How do you hold on to a surface that mixes negative charge with greasy and aromatic patches? Acidic side chains invite positively charged partners, but a charge that finds no partner pays a price for losing its water. Aromatic and aliphatic surface rewards flat or oily side chains, but those do little for a nearby carboxylate. A good binder has to place each kind of chemistry where it is wanted.

The target is holo-[acyl-carrier-protein] synthase from an unclassified member of the Bacillota, an enzyme that attaches the phosphopantetheine arm of coenzyme A to acyl carrier protein. The binder is a nanobody, a single antibody domain that usually grips through three loops, CDR1, CDR2 and CDR3. All structures and outcomes here are computed, not measured in a laboratory.

Target sequence: MIGVDIIKISRVYNLQDDFPERILSSDEYKRYLSFEDEENKARFLATRWASKEAYVKASGNKTIDFRKISVMSDESGRPHLYVNGKECGEVSLSHDGYAIAVVLIKE

Starting nanobody: QVQLVESGGGLVQAGGSLKVSCAASGRTLRMTHAAWFRQAPGKEREFVSGIFRSGGILYADSVKGRFTISRDNTKNTVSLQMDSLKPEDTAVYYCAAYIKDYEKGGGYRSKYYWGQGTQVTVSS

The predicted pose of the binder on its target:
């Protein structure tokens, strides 16, 4: 099953201050807070938000807590999707003013 | 202009304790999400602890049970109590925080600020 979502990056500037805490996993939030500039923070948040929406579409799991979904890049910069601490499916990200995420879940 | 200022660093023997604090100065209303990072010479900056607007708290595994983060909203300060210090804790400690900043036009939004850092040295 394939899920896709797109989020305009500028939308994250209008969210409540606690939105990143509500949707980012612990590892994602640590990374998010480590960025020094607002553009990188916004891009990171938007791509992870889109990834979690895409996961919901691909999995059909509409009740999952987004904080249980973690999308982290490896040393090469390749993103990996984790759900409840276990790697799950595949994810691809792109951005250019918008953040787009594609999630593929096998079986 | 809003600034974050760290204090409380210094030299302490292994097994000792130290408290570092971070205060917002300027025309700020409220520090919301705050975090401590540290950077040892030749290493990348790493997350130490964070305290969120909700009151939620997060620690790096290497400091759990030894460090305690706290916040005083009245003084716009966040503090890190560091107990059972080890030589490996030697680093420059940086505060980073979202601080609400009024914008023209009746709205406001948080901006993310970094302090200049305070040195913590733990001797054997």
């Amino acid at each position: 099953m394939i899920g896709v979502d797109i989020i305009k990056i500028s939308r994250v500037y209008n969210l409540q201050d606690d939105f990143p805490e509500r949707i980012l996993s612990s590892d994602e939030y640590k990374r998010y807070l480590s960025f020094e500039d607002e553009e990188n923070k916004a891009r990171f948040l938007a791509t992870r938000w889109a990834s979690k929406e895409a996961y919901v579409k691909a999995s059909g799991n509409k009740t999952i807590d987004f904080r249980k979904i973690s999308v982290m890049s490896d040393e090469s910069g390749r993103p990996h999707l984790y759900v409840n601490g276990k790697e799950c499916g595949e994810v691809s990200l792109s951005h250019d003013g918008y953040a787009i995420a594609v999630v593929l879940i096998k079986e | 202009q809003v600034q974050l200022v760290e204090s409380g660093g210094g030299l302490v023997q292994a097994g000792g304790s130290l408290k570092v604090s971070c205060a917002a100065s300027g025309r700020t209303l409220r520090m919301t999400h705050a975090a401590w990072f540290r950077q040892a010479p030749g290493k990348e900056r790493e997350f130490v602890s964070g305290i969120f607007r909700s009151g939620g708290i997060l620690y790096a595994d290497s400091v759990k049970g030894r460090f305690t983060i706290s916040r005083d909203n009245t003084k716009n300060t966040v503090s890190l109590q560091m107990d059972s210090l080890k030589p490996e804790d030697t680093a420059v400690y940086y505060c980073a925080a979202y601080i609400k900043d009024y914008e023209k036009g009746g709205g406001y939004r948080s901006k993310y600020y970094w302090g200049q850092g305070t040195q913590v040295t733990v001797s054997s």

Residue numbers simply count along each chain, so the nanobody's do not follow an antibody numbering scheme. The target site combines helices and loops. Its acids include Asp17, Asp18, Glu21, Glu36 and Glu38; its aromatic and oily residues include Tyr13, Tyr29, Tyr32, Leu33 and Phe35; Lys30 and Lys41 add positive charge. The starting nanobody is the first parent, and the model does not settle on one way of docking it.

## Step 1: R109F

What happens when Arg109, in the binder's CDR3, becomes phenylalanine? The substitution is predicted to weaken binding, so the parent stays as it is. Phenylalanine trades a long, positively charged side chain for a neutral aromatic one. Neither version docks in a settled way, so there are no dependable contacts to compare. Loss of positive charge near an acidic site is a plausible reason, but only an inference.

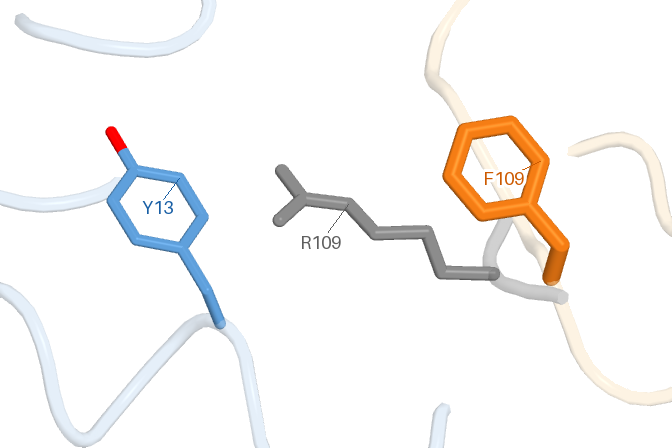
Close-up of R109F near the target's Tyr13, with the old side chain in gray, the new one in orange and the target residue in blue. Only one of the repeated predictions is pictured each time, with dashes for its possible hydrogen bonds; the description keeps to bonds found in a majority of the models.

## Step 2: R109Y

Does an aromatic ring with a hydroxyl group suit position 109 of CDR3? Predicted affinity is lower with tyrosine, and the parent keeps Arg109. Tyrosine can form hydrogen bonds, but it lacks arginine's positive charge, which may again be what is missed. The docking remains unsettled before and after, so the contacts cannot test that idea.

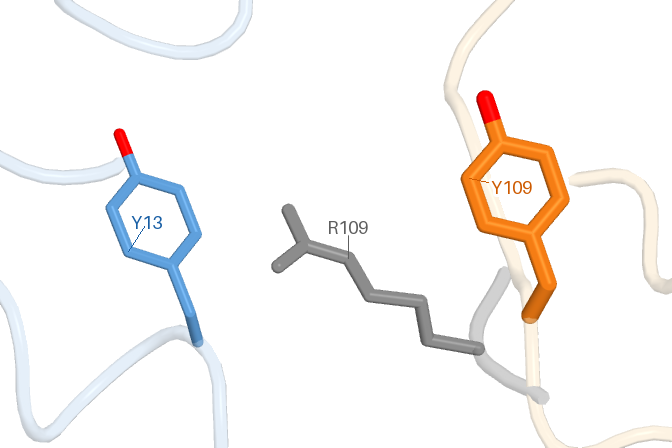
Close-up of R109Y, with the target's Tyr13.

## Step 3: Y112T

Can a small polar residue replace Tyr112, near the end of the binder's CDR3? Y112T is expected to reduce affinity, and the parent is unchanged. Threonine keeps a hydroxyl but gives up the aromatic ring and much of the size. That lost surface may matter, though with no reliable docked arrangement for either version, the contacts leave the result unexplained.

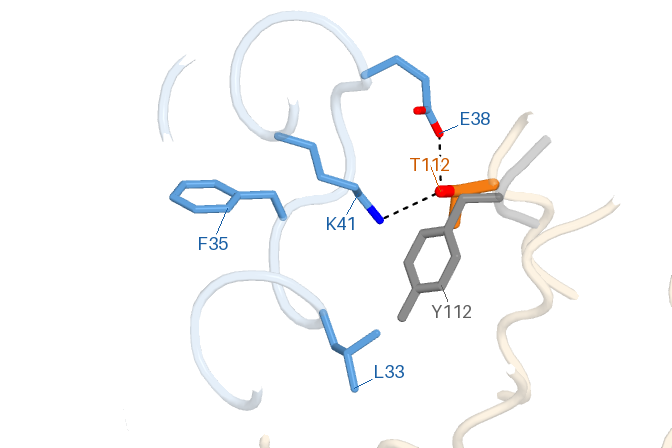
Close-up of Y112T, with the target's Leu33, Phe35, Glu38 and Lys41.

## Step 4: Y112F

And if the ring at position 112 stays while only its hydroxyl goes? That also brings a predicted loss, so Tyr112 remains in the parent. Phenylalanine is nearly the same size as tyrosine but cannot hydrogen-bond through its side chain. The hydroxyl may therefore be useful here, but the model gives no trustworthy contact on either side of the change to confirm it.

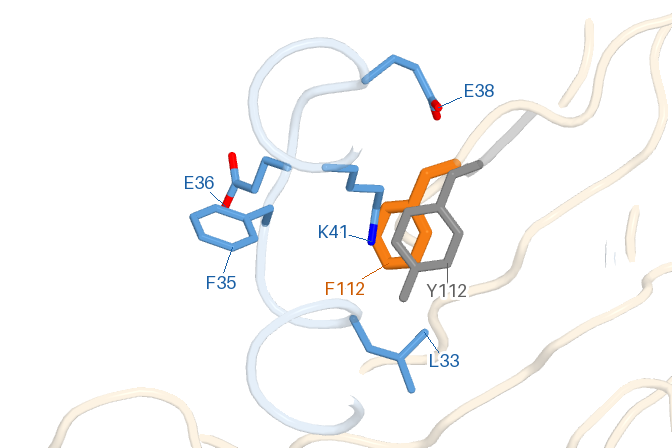
Close-up of Y112F, with the target's Leu33, Phe35, Glu36, Glu38 and Lys41.

## Step 5: R109I

Would a branched, oily side chain do better at CDR3 position 109? Isoleucine is predicted to weaken binding, and the parent still carries Arg109. Like phenylalanine and tyrosine, it is uncharged, so the same tentative explanation fits all three: this position may benefit from positive charge. No settled contact is available to show where that charge would act.

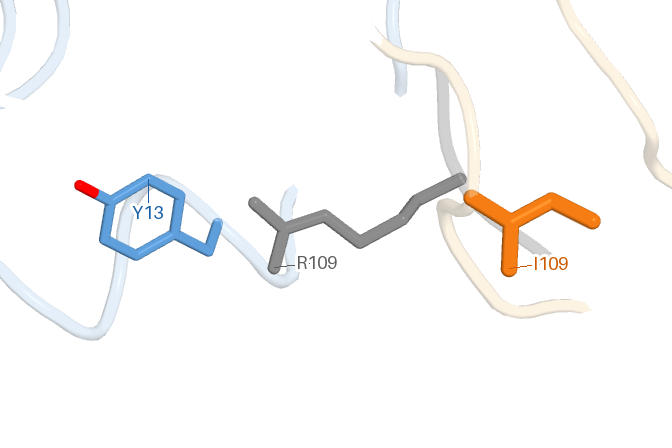
Close-up of R109I, with the target's Tyr13.

## Step 6: G56N

What does a side chain add at Gly56, in the binder's CDR2? Predicted affinity is about the same with asparagine, and the parent keeps its glycine. Asparagine brings a polar amide where there was no side chain at all. Since the docking is uncertain with either residue, the contacts do not say why the addition makes so little difference.

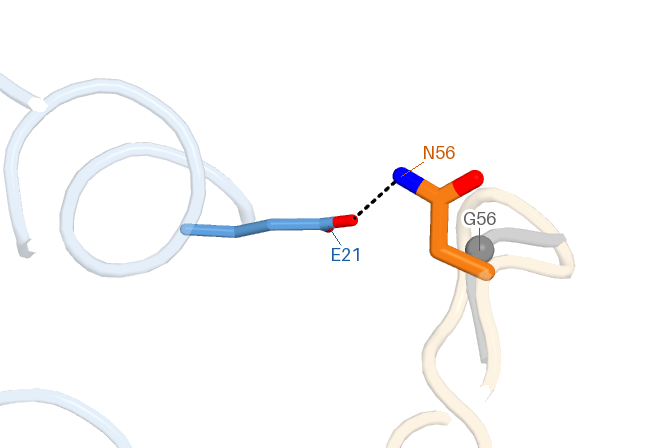
Close-up of G56N, with the target's Glu21.

## Step 7: F52K + Y108P

What if two loops change at once, with Phe52 in CDR2 becoming lysine and Tyr108 in CDR3 becoming proline? Together, the substitutions bring a large predicted gain, and both are carried into the new parent.

The parent had no dependable contacts at either position. Now the binder's Lys52 lies against the target's Glu21 and Tyr29, while Pro108 makes no lasting contact. A positive side chain beside an acidic one is a sensible match, but the pair was changed together, so the gain cannot be assigned to either substitution.

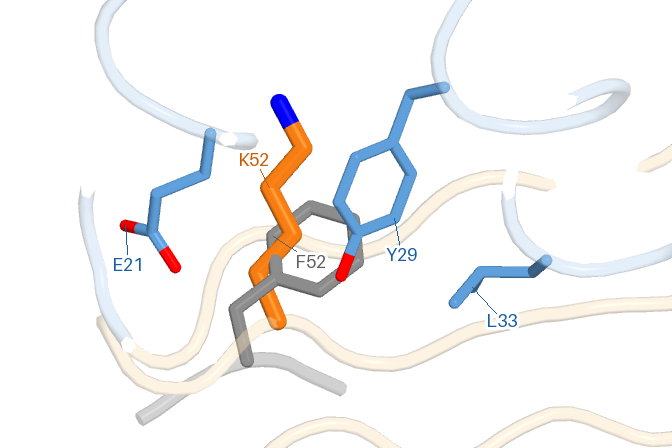
Close-up of F52K, with the target's Glu21, Tyr29 and Leu33.

## Step 8: Y102L

Does it matter whether CDR3 position 102 is aromatic or aliphatic? Y102L leaves predicted affinity essentially unchanged, and the parent keeps Tyr102. Neither the tyrosine nor the leucine makes a steady contact with the target. A side chain away from the interface has little direct influence on it, which probably accounts for the flat result.

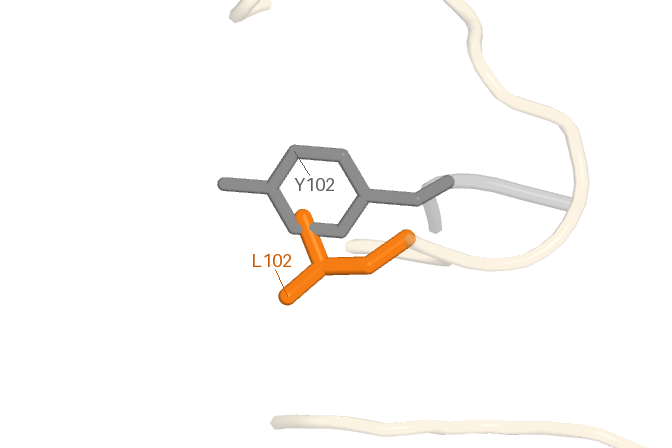
Close-up of Y102L, where no target residue is close enough to be drawn.

## Step 9: R30S + Y59N

Can Arg30 in CDR1 become serine while Tyr59 in CDR2 becomes asparagine? This pair is expected to reduce affinity, so neither substitution is kept.

In the parent, Arg30 has only a marginal contact with the target's Asp17, and Ser30 has none. Position 59 grazes the target's Lys30 before and after. Elsewhere, the binder's His33 no longer rests against Glu21, and Arg53 loses its salt bridge with Asp17. Weaker charge pairing around Asp17 may contribute, but the two substitutions cannot be separated.

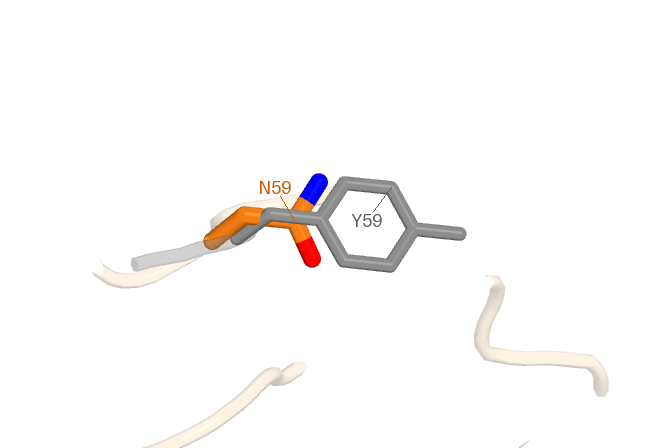
Close-up of Y59N, where no target residue is close enough to be drawn.

## Step 10: T32S + Y98F

What do two small trims do, one removing a methyl group from Thr32 in CDR1 and one removing the hydroxyl from Tyr98 in CDR3? The pair brings a large predicted loss, and the parent is retained.

In the parent, Thr32 lightly meets the target's Asp17, while Tyr98 hydrogen-bonds to the target's Tyr32 and lies against Lys41. After the change, the model no longer commits to a docked arrangement. Phe98 cannot supply the side-chain hydrogen bond, which may be part of the problem, but this step does not separate it from T32S.

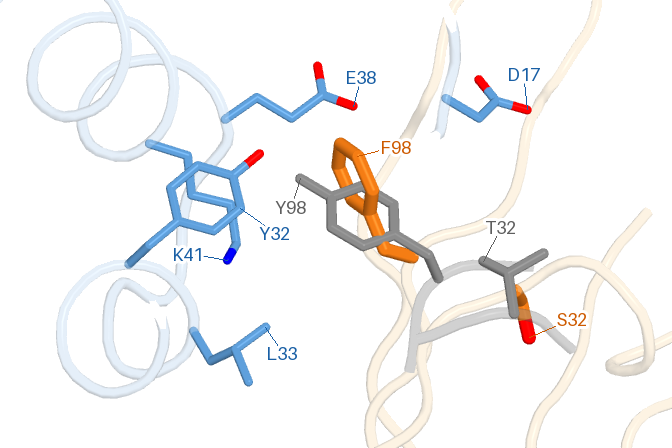
Close-up of T32S + Y98F, with the target's Asp17, Tyr32, Leu33, Glu38 and Lys41.

## Step 11: H33S

Is there a case for swapping the bulky His33 of CDR1 for a small serine? H33S is predicted to strengthen binding by a large margin, and it joins the parent.

The result is not obvious from position 33 itself. His33 hydrogen-bonds to Tyr29 and to the backbone of Asp17, and also rests against Glu21 and Tyr29; Ser33 only grazes those last two. Elsewhere, the binder's Ser110 gains hydrogen bonds to Asp17 through both its backbone and its side chain, while Ser54 loses one to Glu21 and Tyr98 no longer lies against Lys41. The smaller residue may allow a better overall fit, though the contacts alone do not prove it.

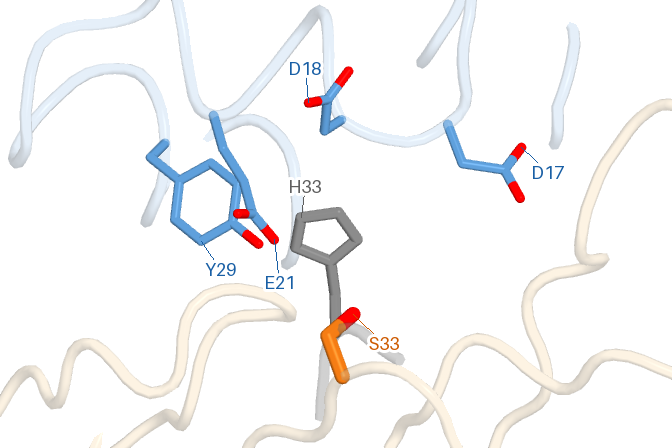
Close-up of H33S, with the target's Asp17, Asp18, Glu21 and Tyr29.

## Step 12: Y59T + Y112K

How does the new parent respond when Tyr59 in CDR2 becomes threonine and Tyr112 in CDR3 becomes lysine? Predicted affinity is far lower, and both tyrosines stay.

Tyr59 has only a glancing contact with the target's Lys30. Tyr112 does more: it hydrogen-bonds to the backbone of Leu33 and lies against Leu33 and Lys41. With both changed, the docking becomes unreliable. Placing a positive lysine near the target's own Lys41 could be unfavorable, but the paired change leaves the blame shared.

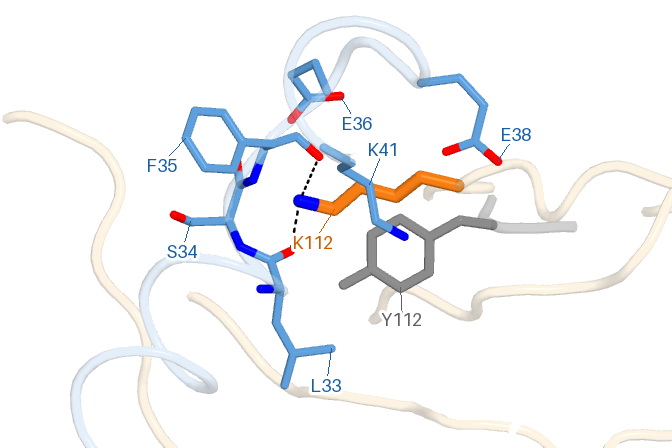
Close-up of Y112K, with the target's Leu33, Ser34, Phe35, Glu36, Glu38 and Lys41.

## Step 13: K100R + R109L

Within CDR3, can Lys100 become arginine while Arg109 becomes leucine? The combination is predicted to weaken binding, and the parent stands.

Lys100 grazes the target's Asp17, a contact that Arg100 does not keep. Arg109 hydrogen-bonds to the backbone of Val12 and lies against Tyr13, whereas Leu109 only brushes Asp17. The backbone hydrogen bond from the binder's Ser110 to Asp17 also disappears. Leucine's lack of charge and hydrogen-bonding ability is a likely handicap, though K100R may contribute too.

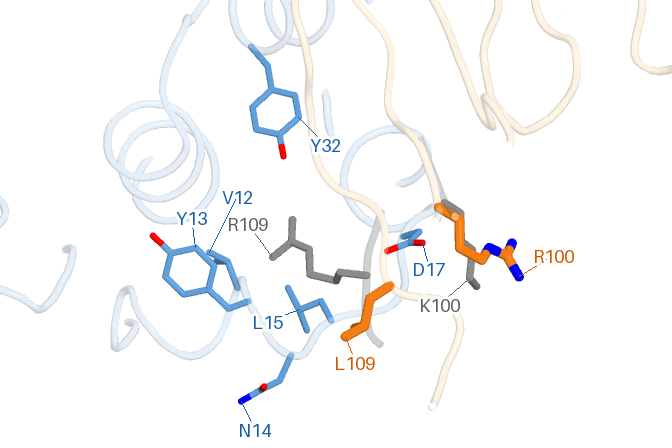
Close-up of K100R + R109L, with the target's Val12, Tyr13, Asn14, Leu15, Asp17 and Tyr32.

## Step 14: T28N

Does a larger polar side chain at Thr28, in CDR1, change anything? Predicted affinity holds level with asparagine, and the parent keeps Thr28. Neither residue makes a lasting contact with the target. The exchange is also polar for polar, so the small effect is unsurprising.

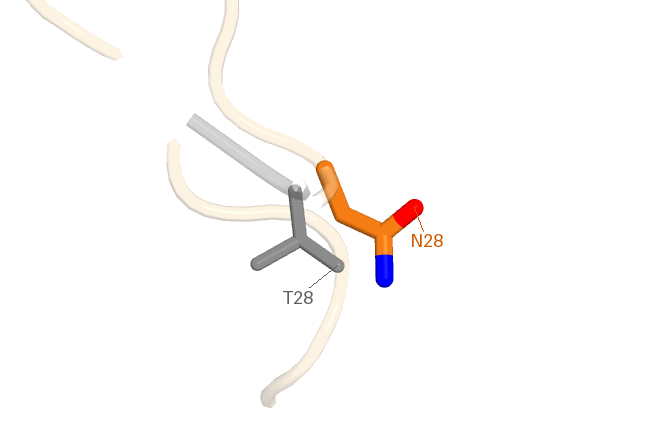
Close-up of T28N, where no target residue is close enough to be drawn.

## Step 15: K52I

Could isoleucine take over from Lys52 in CDR2? The substitution is expected to reduce affinity greatly, and the parent keeps its lysine.

Both side chains lie against the target's Glu21 and Tyr29, so contact alone does not distinguish them. Isoleucine, however, has no positive charge to offer Glu21, which is the likeliest reason for the loss. The binder's Leu58 also leaves Tyr29. Two contacts return, Ser54 with Glu21 and Tyr98 with Lys41, but they do not rescue the prediction.

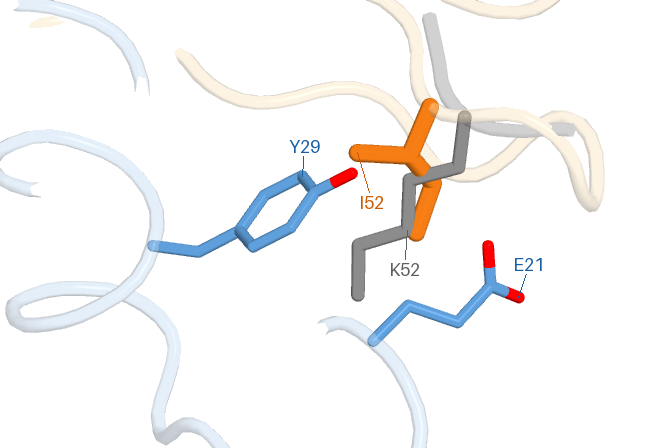
Close-up of K52I, with the target's Glu21 and Tyr29.

## Step 16: T32S

What does the small trim at CDR1 position 32 do by itself in the current parent? T32S makes no real difference to predicted affinity, and Thr32 stays. Neither residue has a steady contact with the target here. This casts more suspicion on Y98F for the large loss when the two were paired, although that test used an earlier parent.

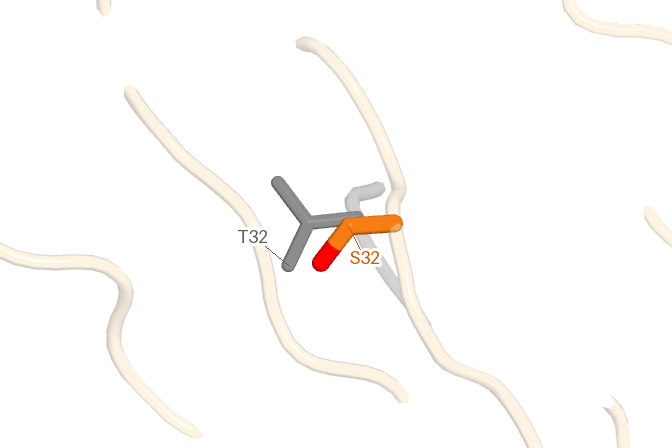
Close-up of T32S, where no target residue is close enough to be drawn.

## Step 17: K52W + R53N

Can CDR2 trade charge for aromatic surface, with Lys52 becoming tryptophan and Arg53 becoming asparagine? The predicted loss is large, and neither substitution is carried forward.

Trp52 lies against Glu21, Tyr29 and also Leu33, one more target residue than Lys52 reaches. Asn53, though, merely grazes Glu21, whereas Arg53 rests against Asp17 and makes a backbone hydrogen bond to Glu21. New hydrogen bonds from the binder's Ser33 to Tyr29 and Ser54 to Glu21 do not make up the difference. Removing two positive charges beside acids is a reasonable explanation, with their separate shares unknown.

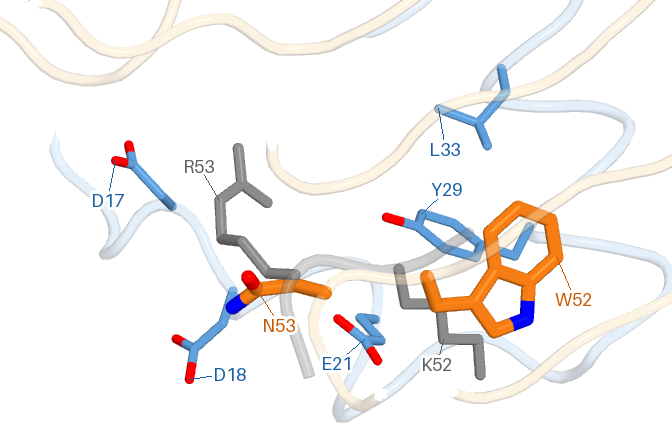
Close-up of K52W + R53N, with the target's Asp17, Asp18, Glu21, Tyr29 and Leu33.

## Step 18: Y112R

Is arginine, long and able to hydrogen-bond, an acceptable replacement for Tyr112 in CDR3? Y112R is predicted to weaken binding severely, so the parent keeps its tyrosine. Tyr112's hydrogen bond to the backbone of Leu33 and its contact with Leu33 and Lys41 are no longer reliably modelled. Arginine lacks the phenol ring and puts positive charge near Lys41, a probable mismatch. Here the substitution stands alone, so the predicted loss belongs to position 112.

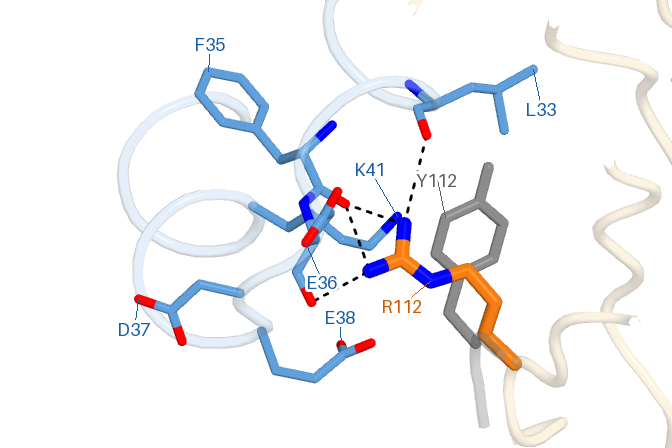
Close-up of Y112R, with the target's Leu33, Phe35, Glu36, Asp37, Glu38 and Lys41.

## Step 19: M31I

What does exchanging one oily residue for another do at Met31, in CDR1? M31I brings a clear predicted gain, and isoleucine enters the parent. Neither side chain has a steady contact with the target, so the interface does not explain the improvement. Isoleucine is stiffer than methionine and might help hold the loop in shape, but that remains a guess.

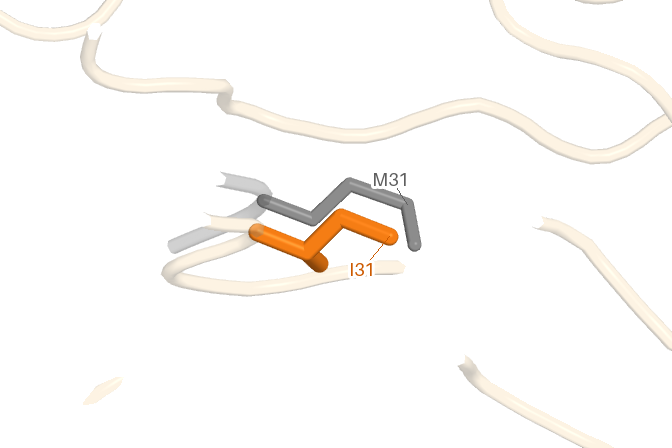
Close-up of M31I, where no target residue is close enough to be drawn.

## What this target wants from a binder

The best design overall is the last parent, which carries F52K, Y108P, H33S and M31I. Its predicted affinity is far higher than that of the starting nanobody, and the model now docks it with confidence.

Final nanobody: QVQLVESGGGLVQAGGSLKVSCAASGRTLRITSAAWFRQAPGKEREFVSGIKRSGGILYADSVKGRFTISRDNTKNTVSLQMDSLKPEDTAVYYCAAYIKDYEKGGGPRSKYYWGQGTQVTVSS

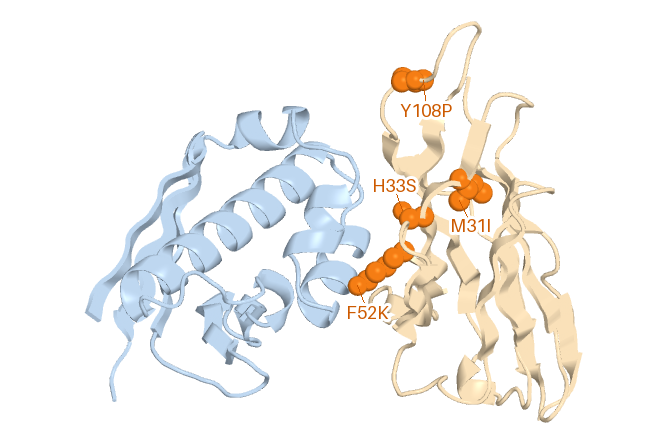
The whole final complex, with the target in pale blue, the binder in pale orange and the side chains that differ from the start shown as orange spheres.

The predictions favor positive charge facing the acids around Asp17 and Glu21. In the final model, the binder's Arg53 forms a salt bridge with Glu21, while Lys100 and Arg109 form salt bridges with Asp17. Lys52 lies against Glu21 and Tyr29. At position 52, isoleucine alone is strongly disfavored, and tryptophan fares badly alongside R53N. At position 109, phenylalanine, tyrosine and isoleucine all lose; leucine does too, though paired with K100R.

Near Leu33 and Lys41, the predictions favor tyrosine at position 112, which combines a ring with a hydrogen bond to Leu33's backbone. Phenylalanine, threonine and arginine are each worse alone, and lysine is worse in a pair. Tyr98, which hydrogen-bonds to Tyr32 and Lys41, also looks worth keeping, although Y98F was tested only with T32S.

Small can be better than bulky: serine is strongly favored over histidine at position 33, and Ser110 hydrogen-bonds to Asp17. The framework contributes as well, with Arg45 pairing with Glu36, Phe47 against Lys30, and Phe37 and Trp114 covering the surface around Ser34. None of these framework residues was varied, so their importance is untested.

What the predictions advise against is replacing the positive side chains at 52 and 109 with uncharged ones, or putting positive charge at 112. Positions 28, 32, 56 and 102 look tolerant of the single changes tried. Two cautions remain: the benefit of F52K and Y108P was never divided between them, and M31I helps for reasons the contacts do not reveal.